Biochemist: The target is an HNH endonuclease signature motif containing protein from an unclassified Plantibacter, possibly one domain of it.

Target sequence: TRLFTRGQKLALAERDGGCAWTGCTHPPSFTEAHHITWWSQGGPTNLDNGVLLCPFHHHRIHDDHWTITIQNSVPWFIPPSDIDRHQTPIRGGRIHLAA

Starting nanobody, numbered sequentially along the chain: QVQLQESGGGLVQAGGSLRLSCAASGNTFSIIYYGWYRQAPGKEREFVAGIFSNGTPYYADSVKGRFTISRDNAKNTVYLQMNSLKPEDTAVYYCAVITEGGSRGRPGRDYWGQGTQVTVSS

Predicted starting complex, target first:
């Protein structure tokens, strides 16, 4: 199916802790579940192809052409070269360990 | 705690091919990302290609379609197949890795190789 189920959204909330963008504090209730590879391009609806993003970071990621990948249940963000010419992957997801 | 050894560089004519290798040793279970970077004389180091532990590759626009990154998990080695080489590809090529985390399970520690020279003559 195209849409994430309620159970999938809950699993994403547990994995990501809210908006997955590095340093973002928006809780899951302020986010939507997004396909990393678009459904129209054959992207499956599963946890390895899903990520929680608040509207602001969803917009920024798409407008600036960031790439997202899930590695060992951790979302990573790859900047485009015009933002970081080294395109160093940045760890996202749950970050509340220091608080 | 990761050591990297690049190989496969050399001199090649424009239009030719080379295959670079980067062998990782030490605490290789923590590696989540291999990257290839290059630095030409008088320029800053730039990204070329990267590959995540799940095999997902990523390429700089300047090499897309000409270079292919791959990995052999059993050998802890990443390869960069460089085809249709141009004089502009002349540089020292570096392998780098990102680990999940040093001693604490958090990603963010990077390790770099010493580099291998690639020279493409016209």
């Amino acid at each position: 199916t195209r849409l994430f189920t309620r159970g999938q959204k809950l699993a994403l909330a547990e994995r990501d802790g809210g908006c997955a963008w590095t340093g973002c504090t928006h809780p899951p209730s302020f986010t939507e579940a997004h396909h990393i590879t678009w459904w129209s391009q054959g992207g499956p609806t599963n946890l390895d192809n899903g990520v929680l993003l608040c509207p602001f970071h969803h917009h920024r990621i798409h407008d600036d052409h960031w790439t997202i990948t899930i590695q060992n249940s951790v979302p990573w963000f790859i900047p485009p070269s015009d933002i970081d010419r080294h395109q160093t992957p940045i760890r996202g997801g749950r970050i509340h360990l220091a608080a | 705690q990761v050591q990297l050894q690049e190989s496969g560089g050399g001199l090649v004519q424009a239009g030719g091919s080379l295959r670079l290798s980067c062998a990782a040793s030490g605490n290789t279970f923590s590696i989540i990302y291999y990257g290839w970077y290059r630095q030409a004389p008088g320029k800053e180091r730039e990204f070329v290609a990267g590959i995540f532990s799940n095999g997902t590759p990523y390429y700089a626009d300047s090499v897309k379609g000409r270079f292919t990154i791959s990995r052999d998990n059993a050998k802890n080695t990443v390869y960069l197949q460089m085809n249709s080489l141009k004089p502009e590809d002349t540089a020292v090529y570096y392998c780098a890795v990102i680990t999940e985390g040093g001693s604490r399970g958090r990603p963010g520690r990077d390790y770099w190789g010493q580099g291998t020279q690639v020279t493409v003559s016209s």

All structures and binding outcomes here are computed, and no affinity measurement backs them.

What happens in the first trial, Ile32→Phe + Asn54→Ile?

Structural biologist: Predicted affinity decreases. In the starting binder, Ile32 in CDR1 rests against target Trp76, and Asn54 in CDR2 hydrogen-bonds to target Gln71. The variant cannot be placed reliably. Phenylalanine may crowd the tryptophan, and isoleucine has no polar side chain for the glutamine, so either could be responsible.

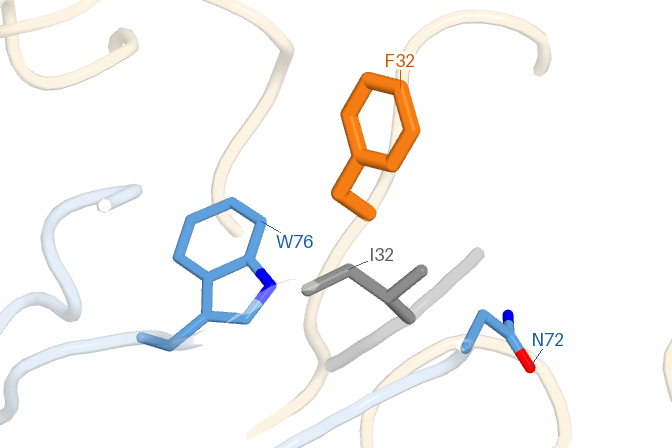
Ile32→Phe near target Asn72 and Trp76, with the old side chain gray, the new one orange and target residues blue. Each close-up shows one of several predicted models, with close polar atoms joined by dashes; the text follows the consensus of the predictions, so the two can differ.

Biochemist: What about Phe52→Ser alone?

Structural biologist: It is predicted to impair binding. The CDR2 ring lies across target Thr69, Gln71, Trp76, Ile78 and Pro89, and with serine no dependable pose emerges. A small polar side chain probably leaves this largely hydrophobic patch uncovered.

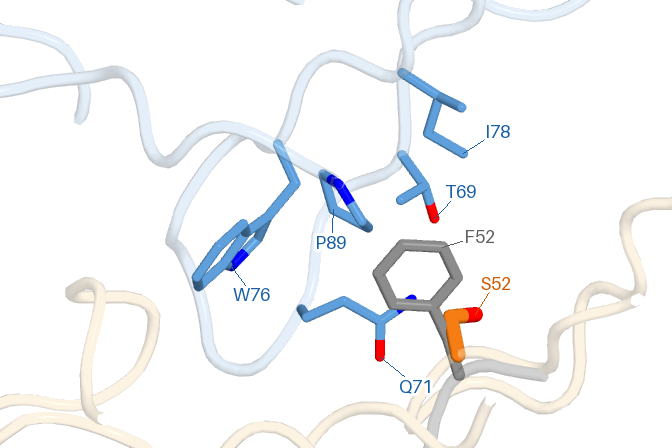
Phe52→Ser overlaid on the earlier pose, with target Thr69, Gln71, Trp76, Ile78 and Pro89.

Biochemist: And Arg106→Tyr + Gly108→Thr, in CDR3?

Structural biologist: Predicted affinity increases, and this becomes the current lead. Neither position holds a consistent contact with the target before or after, so the contacts don't explain the gain. Replacing a flexible glycine might steady the loop, but that is conjecture.

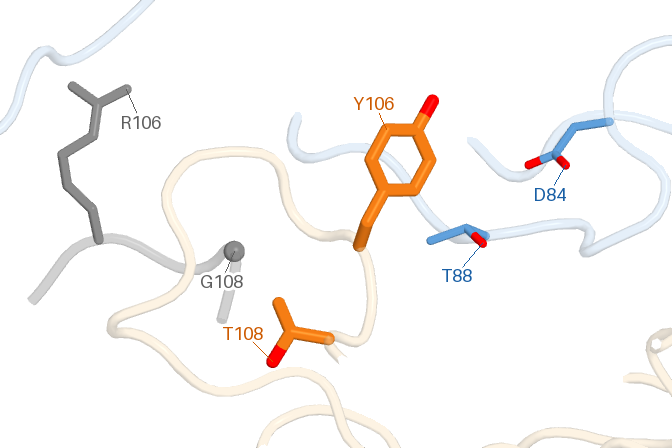
Arg106→Tyr + Gly108→Thr near target Asp84 and Thr88.

Biochemist: How does Phe52→Ile + Ile98→Thr + Pro107→Gln fare?

Structural biologist: By the model, it is far less likely to bind, and its placement is uncertain. Besides removing the ring at 52, it changes CDR3's Ile98, which sat against target Trp76 and Pro89. Pro107 had no regular partner. Thinning two neighboring hydrophobic contacts is a plausible cause.

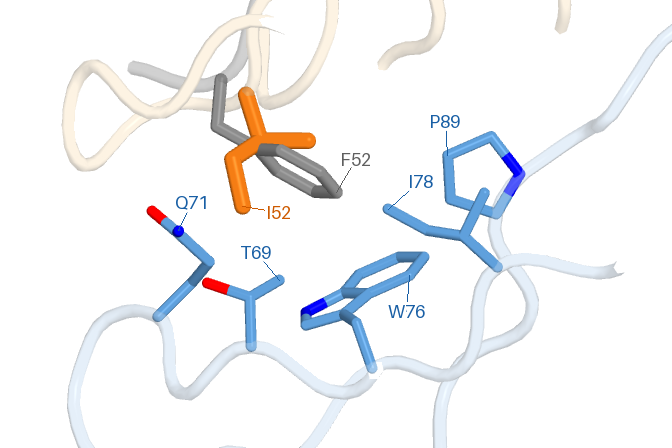
Phe52→Ile overlaid on the earlier pose, with target Trp76, Ile78 and Pro89.

Biochemist: What does Ile32→Val do?

Structural biologist: It is predicted to improve binding and joins the current lead. Valine, one carbon smaller, still meets target Trp76. Elsewhere, binder Phe47 gains a backbone hydrogen bond with target Arg85, and binder Arg45 bonds to target His86 through its side chain instead of its backbone. Binder Tyr58 leaves target Thr67 and bonds to Thr69. The smaller residue may let the whole nanobody settle better.

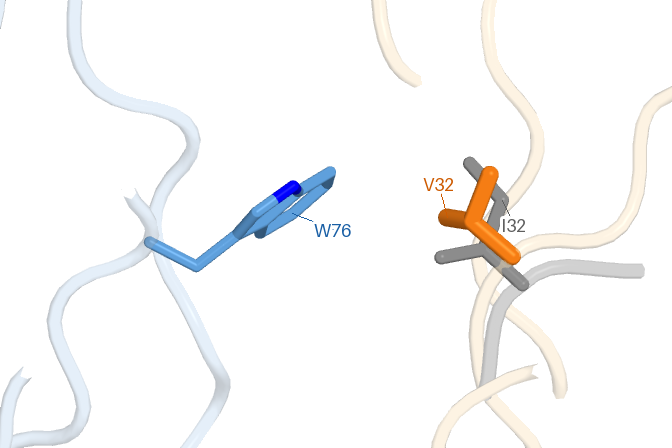
Ile32→Val beside target Trp76.

Biochemist: Next is Tyr33→Asn + Tyr58→Leu + Gly105→Ala.

Structural biologist: Predicted affinity decreases sharply, with no trustworthy pose. Binder Tyr33 covered target Pro89, Tyr58 bonded to Thr69 and leaned on Ile78, and Gly105 grazed Arg91. Aromatic rings stack well on proline, which asparagine cannot imitate, but the three effects can't be separated.

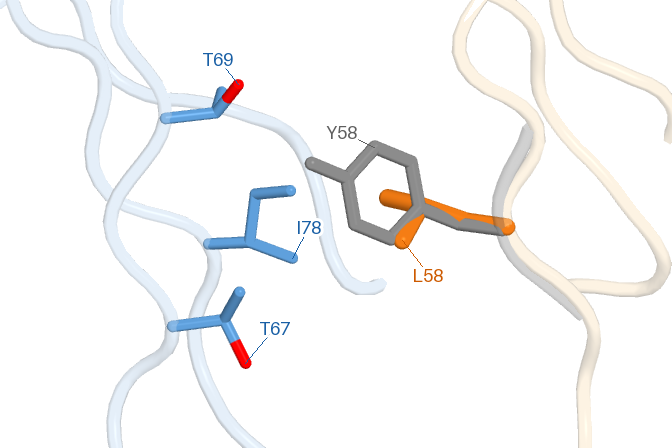
Tyr58→Leu overlaid on the earlier pose, with target Thr67, Thr69 and Ile78.

Biochemist: What comes of Tyr33→Val + Asn54→His + Gly105→Ser?

Structural biologist: The model makes this less likely to bind. Val33 keeps target Pro89, His54 bonds to target Thr69, Ile70 and Gln71, and Ser105 brushes target Thr22, Ile90 and Ile95. However, the binder shifts, losing the bonds from its Phe47 to Arg85 and its Tyr58 to Thr69. New local bonds apparently don't make up for the disturbance.

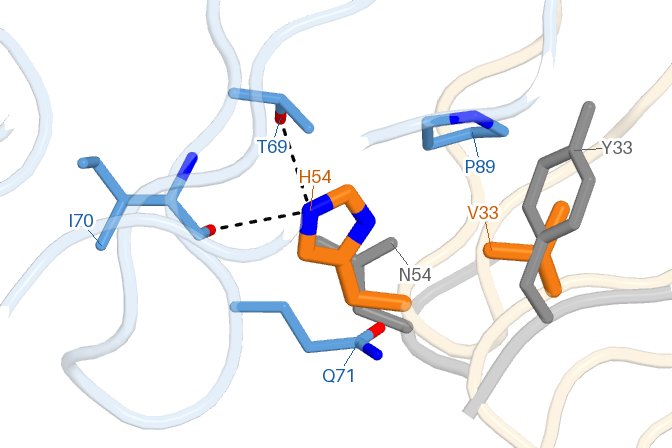
Asn54→His + Tyr33→Val with target Thr69, Ile70, Gln71 and Pro89.

Biochemist: And Gly105→Pro by itself?

Structural biologist: Predicted affinity decreases. Glycine's faint contact with target Arg91 disappears. Binder Thr108, which in the current lead lies against that arginine, also lets go, and binder Arg45 loses its side-chain bond to target His86. Proline's restricted backbone may force an awkward shape on CDR3.

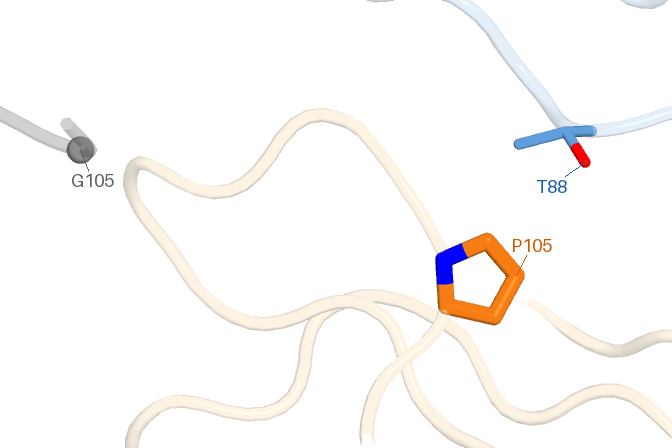
Gly105→Pro near target Thr88.

Biochemist: What about Val32→Ile + Arg104→His + Tyr106→Thr?

Structural biologist: Together they are predicted to impair binding. In the current lead, binder Arg104 hydrogen-bonds to target Arg91 and His96, while Tyr106 lies along Arg91 and bonds to the backbone of target Gly92. His104 touches target His96 and Ala98 without those bonds, and Thr106 finds no lasting partner. The shorter side chains probably lack reach, though Ile32, still on target Trp76, also undoes an earlier gain.

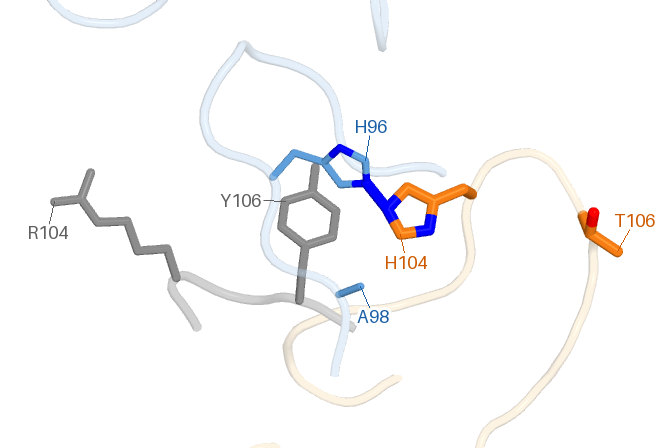
Arg104→His + Tyr106→Thr near target His96 and Ala98.

Biochemist: How does Phe52→Leu + Asn54→Arg + Tyr106→Ile turn out?

Structural biologist: Predicted affinity decreases steeply, and the binder has no reliable position. Three contacts are altered at once: the ring over target Trp76 and its neighbors, the amide bonded to target Gln71, and the tyrosine along target Arg91. Leucine and isoleucine are hydrophobic, but may be poor substitutes for flat rings.

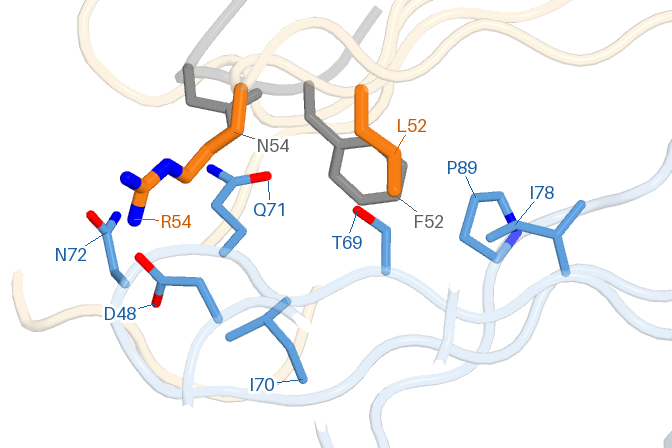
Phe52→Leu + Asn54→Arg with target Thr69, Gln71, Ile78 and Pro89.

Biochemist: And Phe52→Ser + Arg104→Leu?

Structural biologist: It is much less likely to bind, by the model, again without a credible pose. Serine at 52 was already unfavorable alone, and leucine cannot make arginine's side-chain bond to target His96. Two separate anchors are probably weakened together.

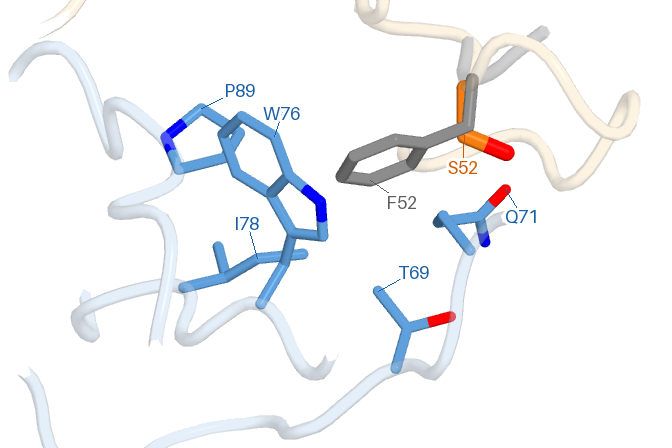
Phe52→Ser overlaid on the earlier pose, with target Gln71, Trp76 and Pro89.

Biochemist: What follows from Val32→Ile + Thr56→Leu?

Structural biologist: The pair is predicted to impair binding severely. Ile32 still meets target Trp76, and CDR2 position 56 merely trades a glancing contact with target Gln71 for one with Thr69. Binder Ser53 and Asn54 gain bonds to Gln71, but binder Thr108 leaves target Arg91 and Trp112 leaves target His86. That suggests a less favorable seating, though the contacts hardly explain so large a drop.

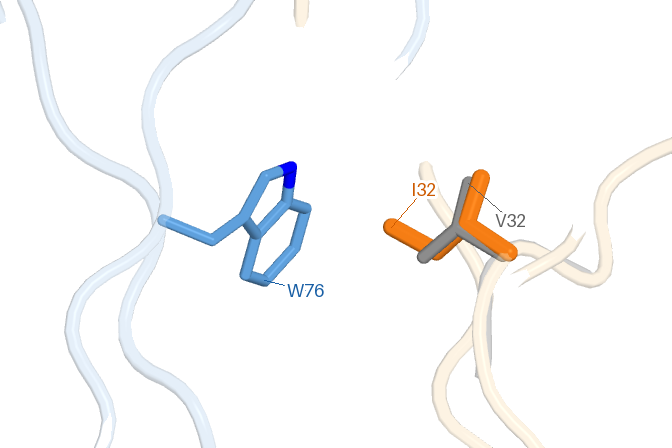
Val32→Ile beside target Trp76.

Biochemist: What about Arg104→Lys + Thr108→His?

Structural biologist: Predicted affinity decreases. Lys104 retains none of arginine's hold on target Arg91 and His96, and His108 loses threonine's contact with Arg91. The pose moves, and binder Glu100 gives up a salt bridge to that same arginine. Keeping the positive charge at 104 appears insufficient here.

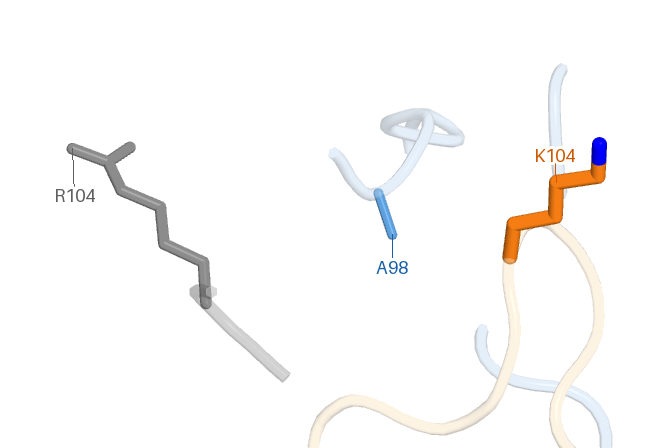
Arg104→Lys near target Ala98.

Biochemist: And Phe52→Trp + Asn54→Thr + Tyr58→Met, all in CDR2?

Structural biologist: This is more likely to bind, by the model, and becomes the current lead. Trp52 covers target Thr69, Gln71, Trp76 and Pro89 but no longer Ile78. Met58 stays on Ile78, without tyrosine's bond to Thr69, and Thr54 preserves a bond to Gln71. Binder Tyr106 also picks up target Ile95. A broader ring beside a flexible methionine may fit the patch better, but no edit can be credited individually.

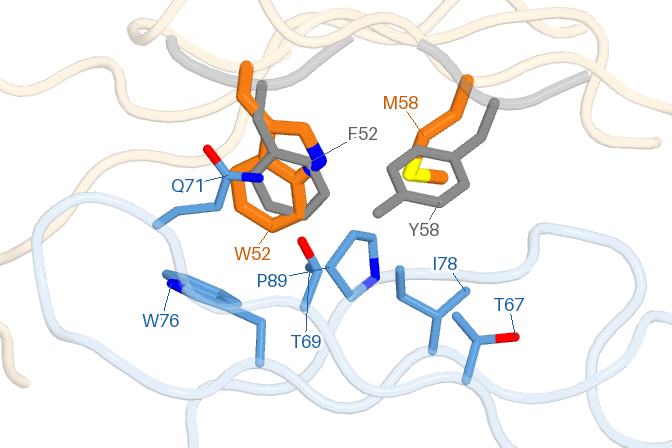
Phe52→Trp + Tyr58→Met with target Thr69, Gln71, Trp76, Ile78 and Pro89.

Biochemist: What does Tyr33→Leu + Arg104→Lys do?

Structural biologist: It is predicted to impair binding. Leu33 still touches target Pro89, yet binder Ile98 comes away from both Pro89 and Trp76. Lys104 only skims target Ile95, His96 and Leu97, and binder Tyr106 loses a bond to target Arg91's backbone. Lysine may lack the flat, multiply bonding tip that lets arginine hold His96.

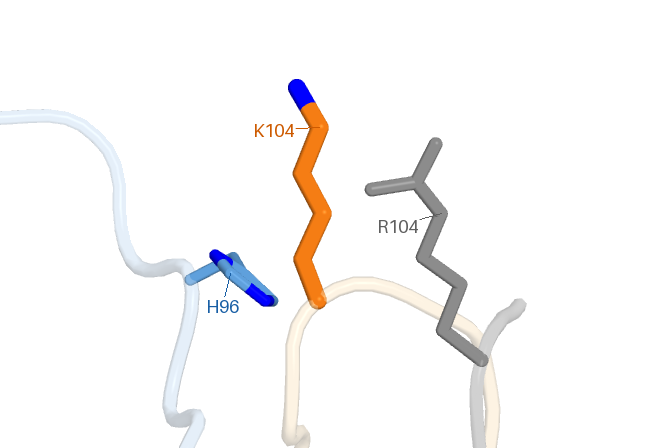
Arg104→Lys near target His96.

Biochemist: And Trp52→Tyr + Gly105→Ala?

Structural biologist: Predicted affinity decreases greatly, and no convincing pose remains. Tyrosine might bring an unwelcome hydroxyl to the patch around target Trp76, or alanine might distort CDR3 beside target Arg91. Alanine at 105 appeared in another variant that couldn't be placed, so the ring can't simply be blamed.

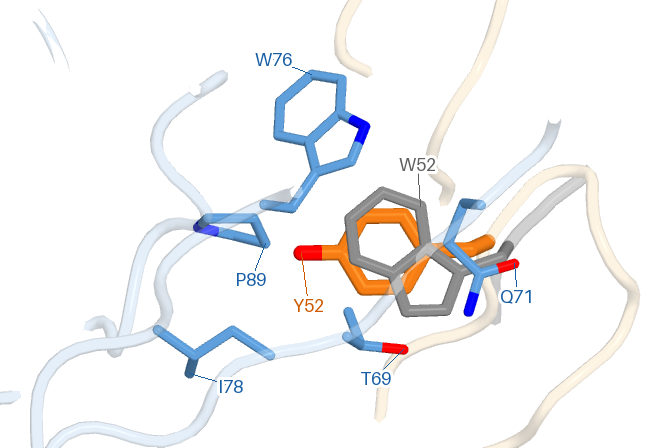
Trp52→Tyr overlaid on the earlier pose, with target Thr69, Gln71, Trp76, Ile78 and Pro89.

Biochemist: Which design comes out best overall?

Structural biologist: The one carrying Ile32→Val + Phe52→Trp + Asn54→Thr + Tyr58→Met + Arg106→Tyr + Gly108→Thr. It is predicted to bind far better than the start, with a confidently modelled interface.

Final sequence: QVQLQESGGGLVQAGGSLRLSCAASGNTFSIVYYGWYRQAPGKEREFVAGIWSTGTPMYADSVKGRFTISRDNAKNTVYLQMNSLKPEDTAVYYCAVITEGGSRGYPTRDYWGQGTQVTVSS

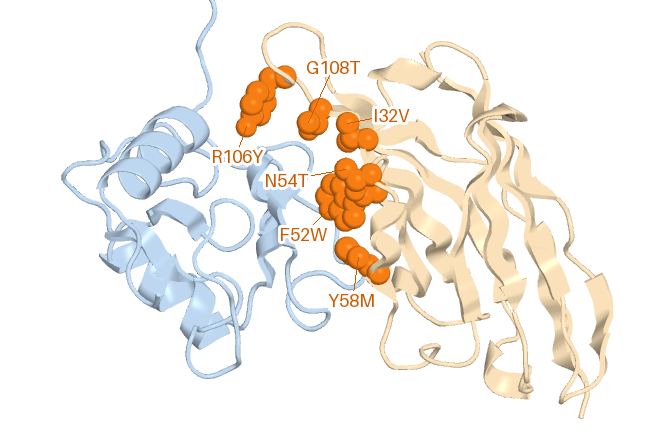
The final complex, target pale blue and binder pale orange, with side chains that differ from the start as orange spheres.

Biochemist: So what does this target want from a binder?

Structural biologist: The predictions favor hydrophobic cover for target Trp76, Ile78 and Pro89. That means tryptophan or phenylalanine at binder position 52, a compact valine at 32, Tyr33 and Ile98, and methionine or tyrosine at 58. A small hydrogen-bonding residue at 54, threonine or asparagine, suits target Gln71.

Along the target's loop from Arg91 to His96, they favor binder Arg104 for hydrogen bonds, Tyr106 and Thr108 for packing, Glu100 for a salt bridge, and glycine at 105. The framework also contributes, although it was never varied: binder Glu44 and Glu46 pair with target Arg85, while Tyr37, Arg45, Phe47 and Trp112 surround target His86.

The predictions argue against serine at 52, proline at 105 and a return to isoleucine at 32, each judged from a single edit. Aliphatic residues at 52 and replacements for Tyr33, Arg104 or Tyr106 also look unfavorable, but that evidence comes only from combined edits.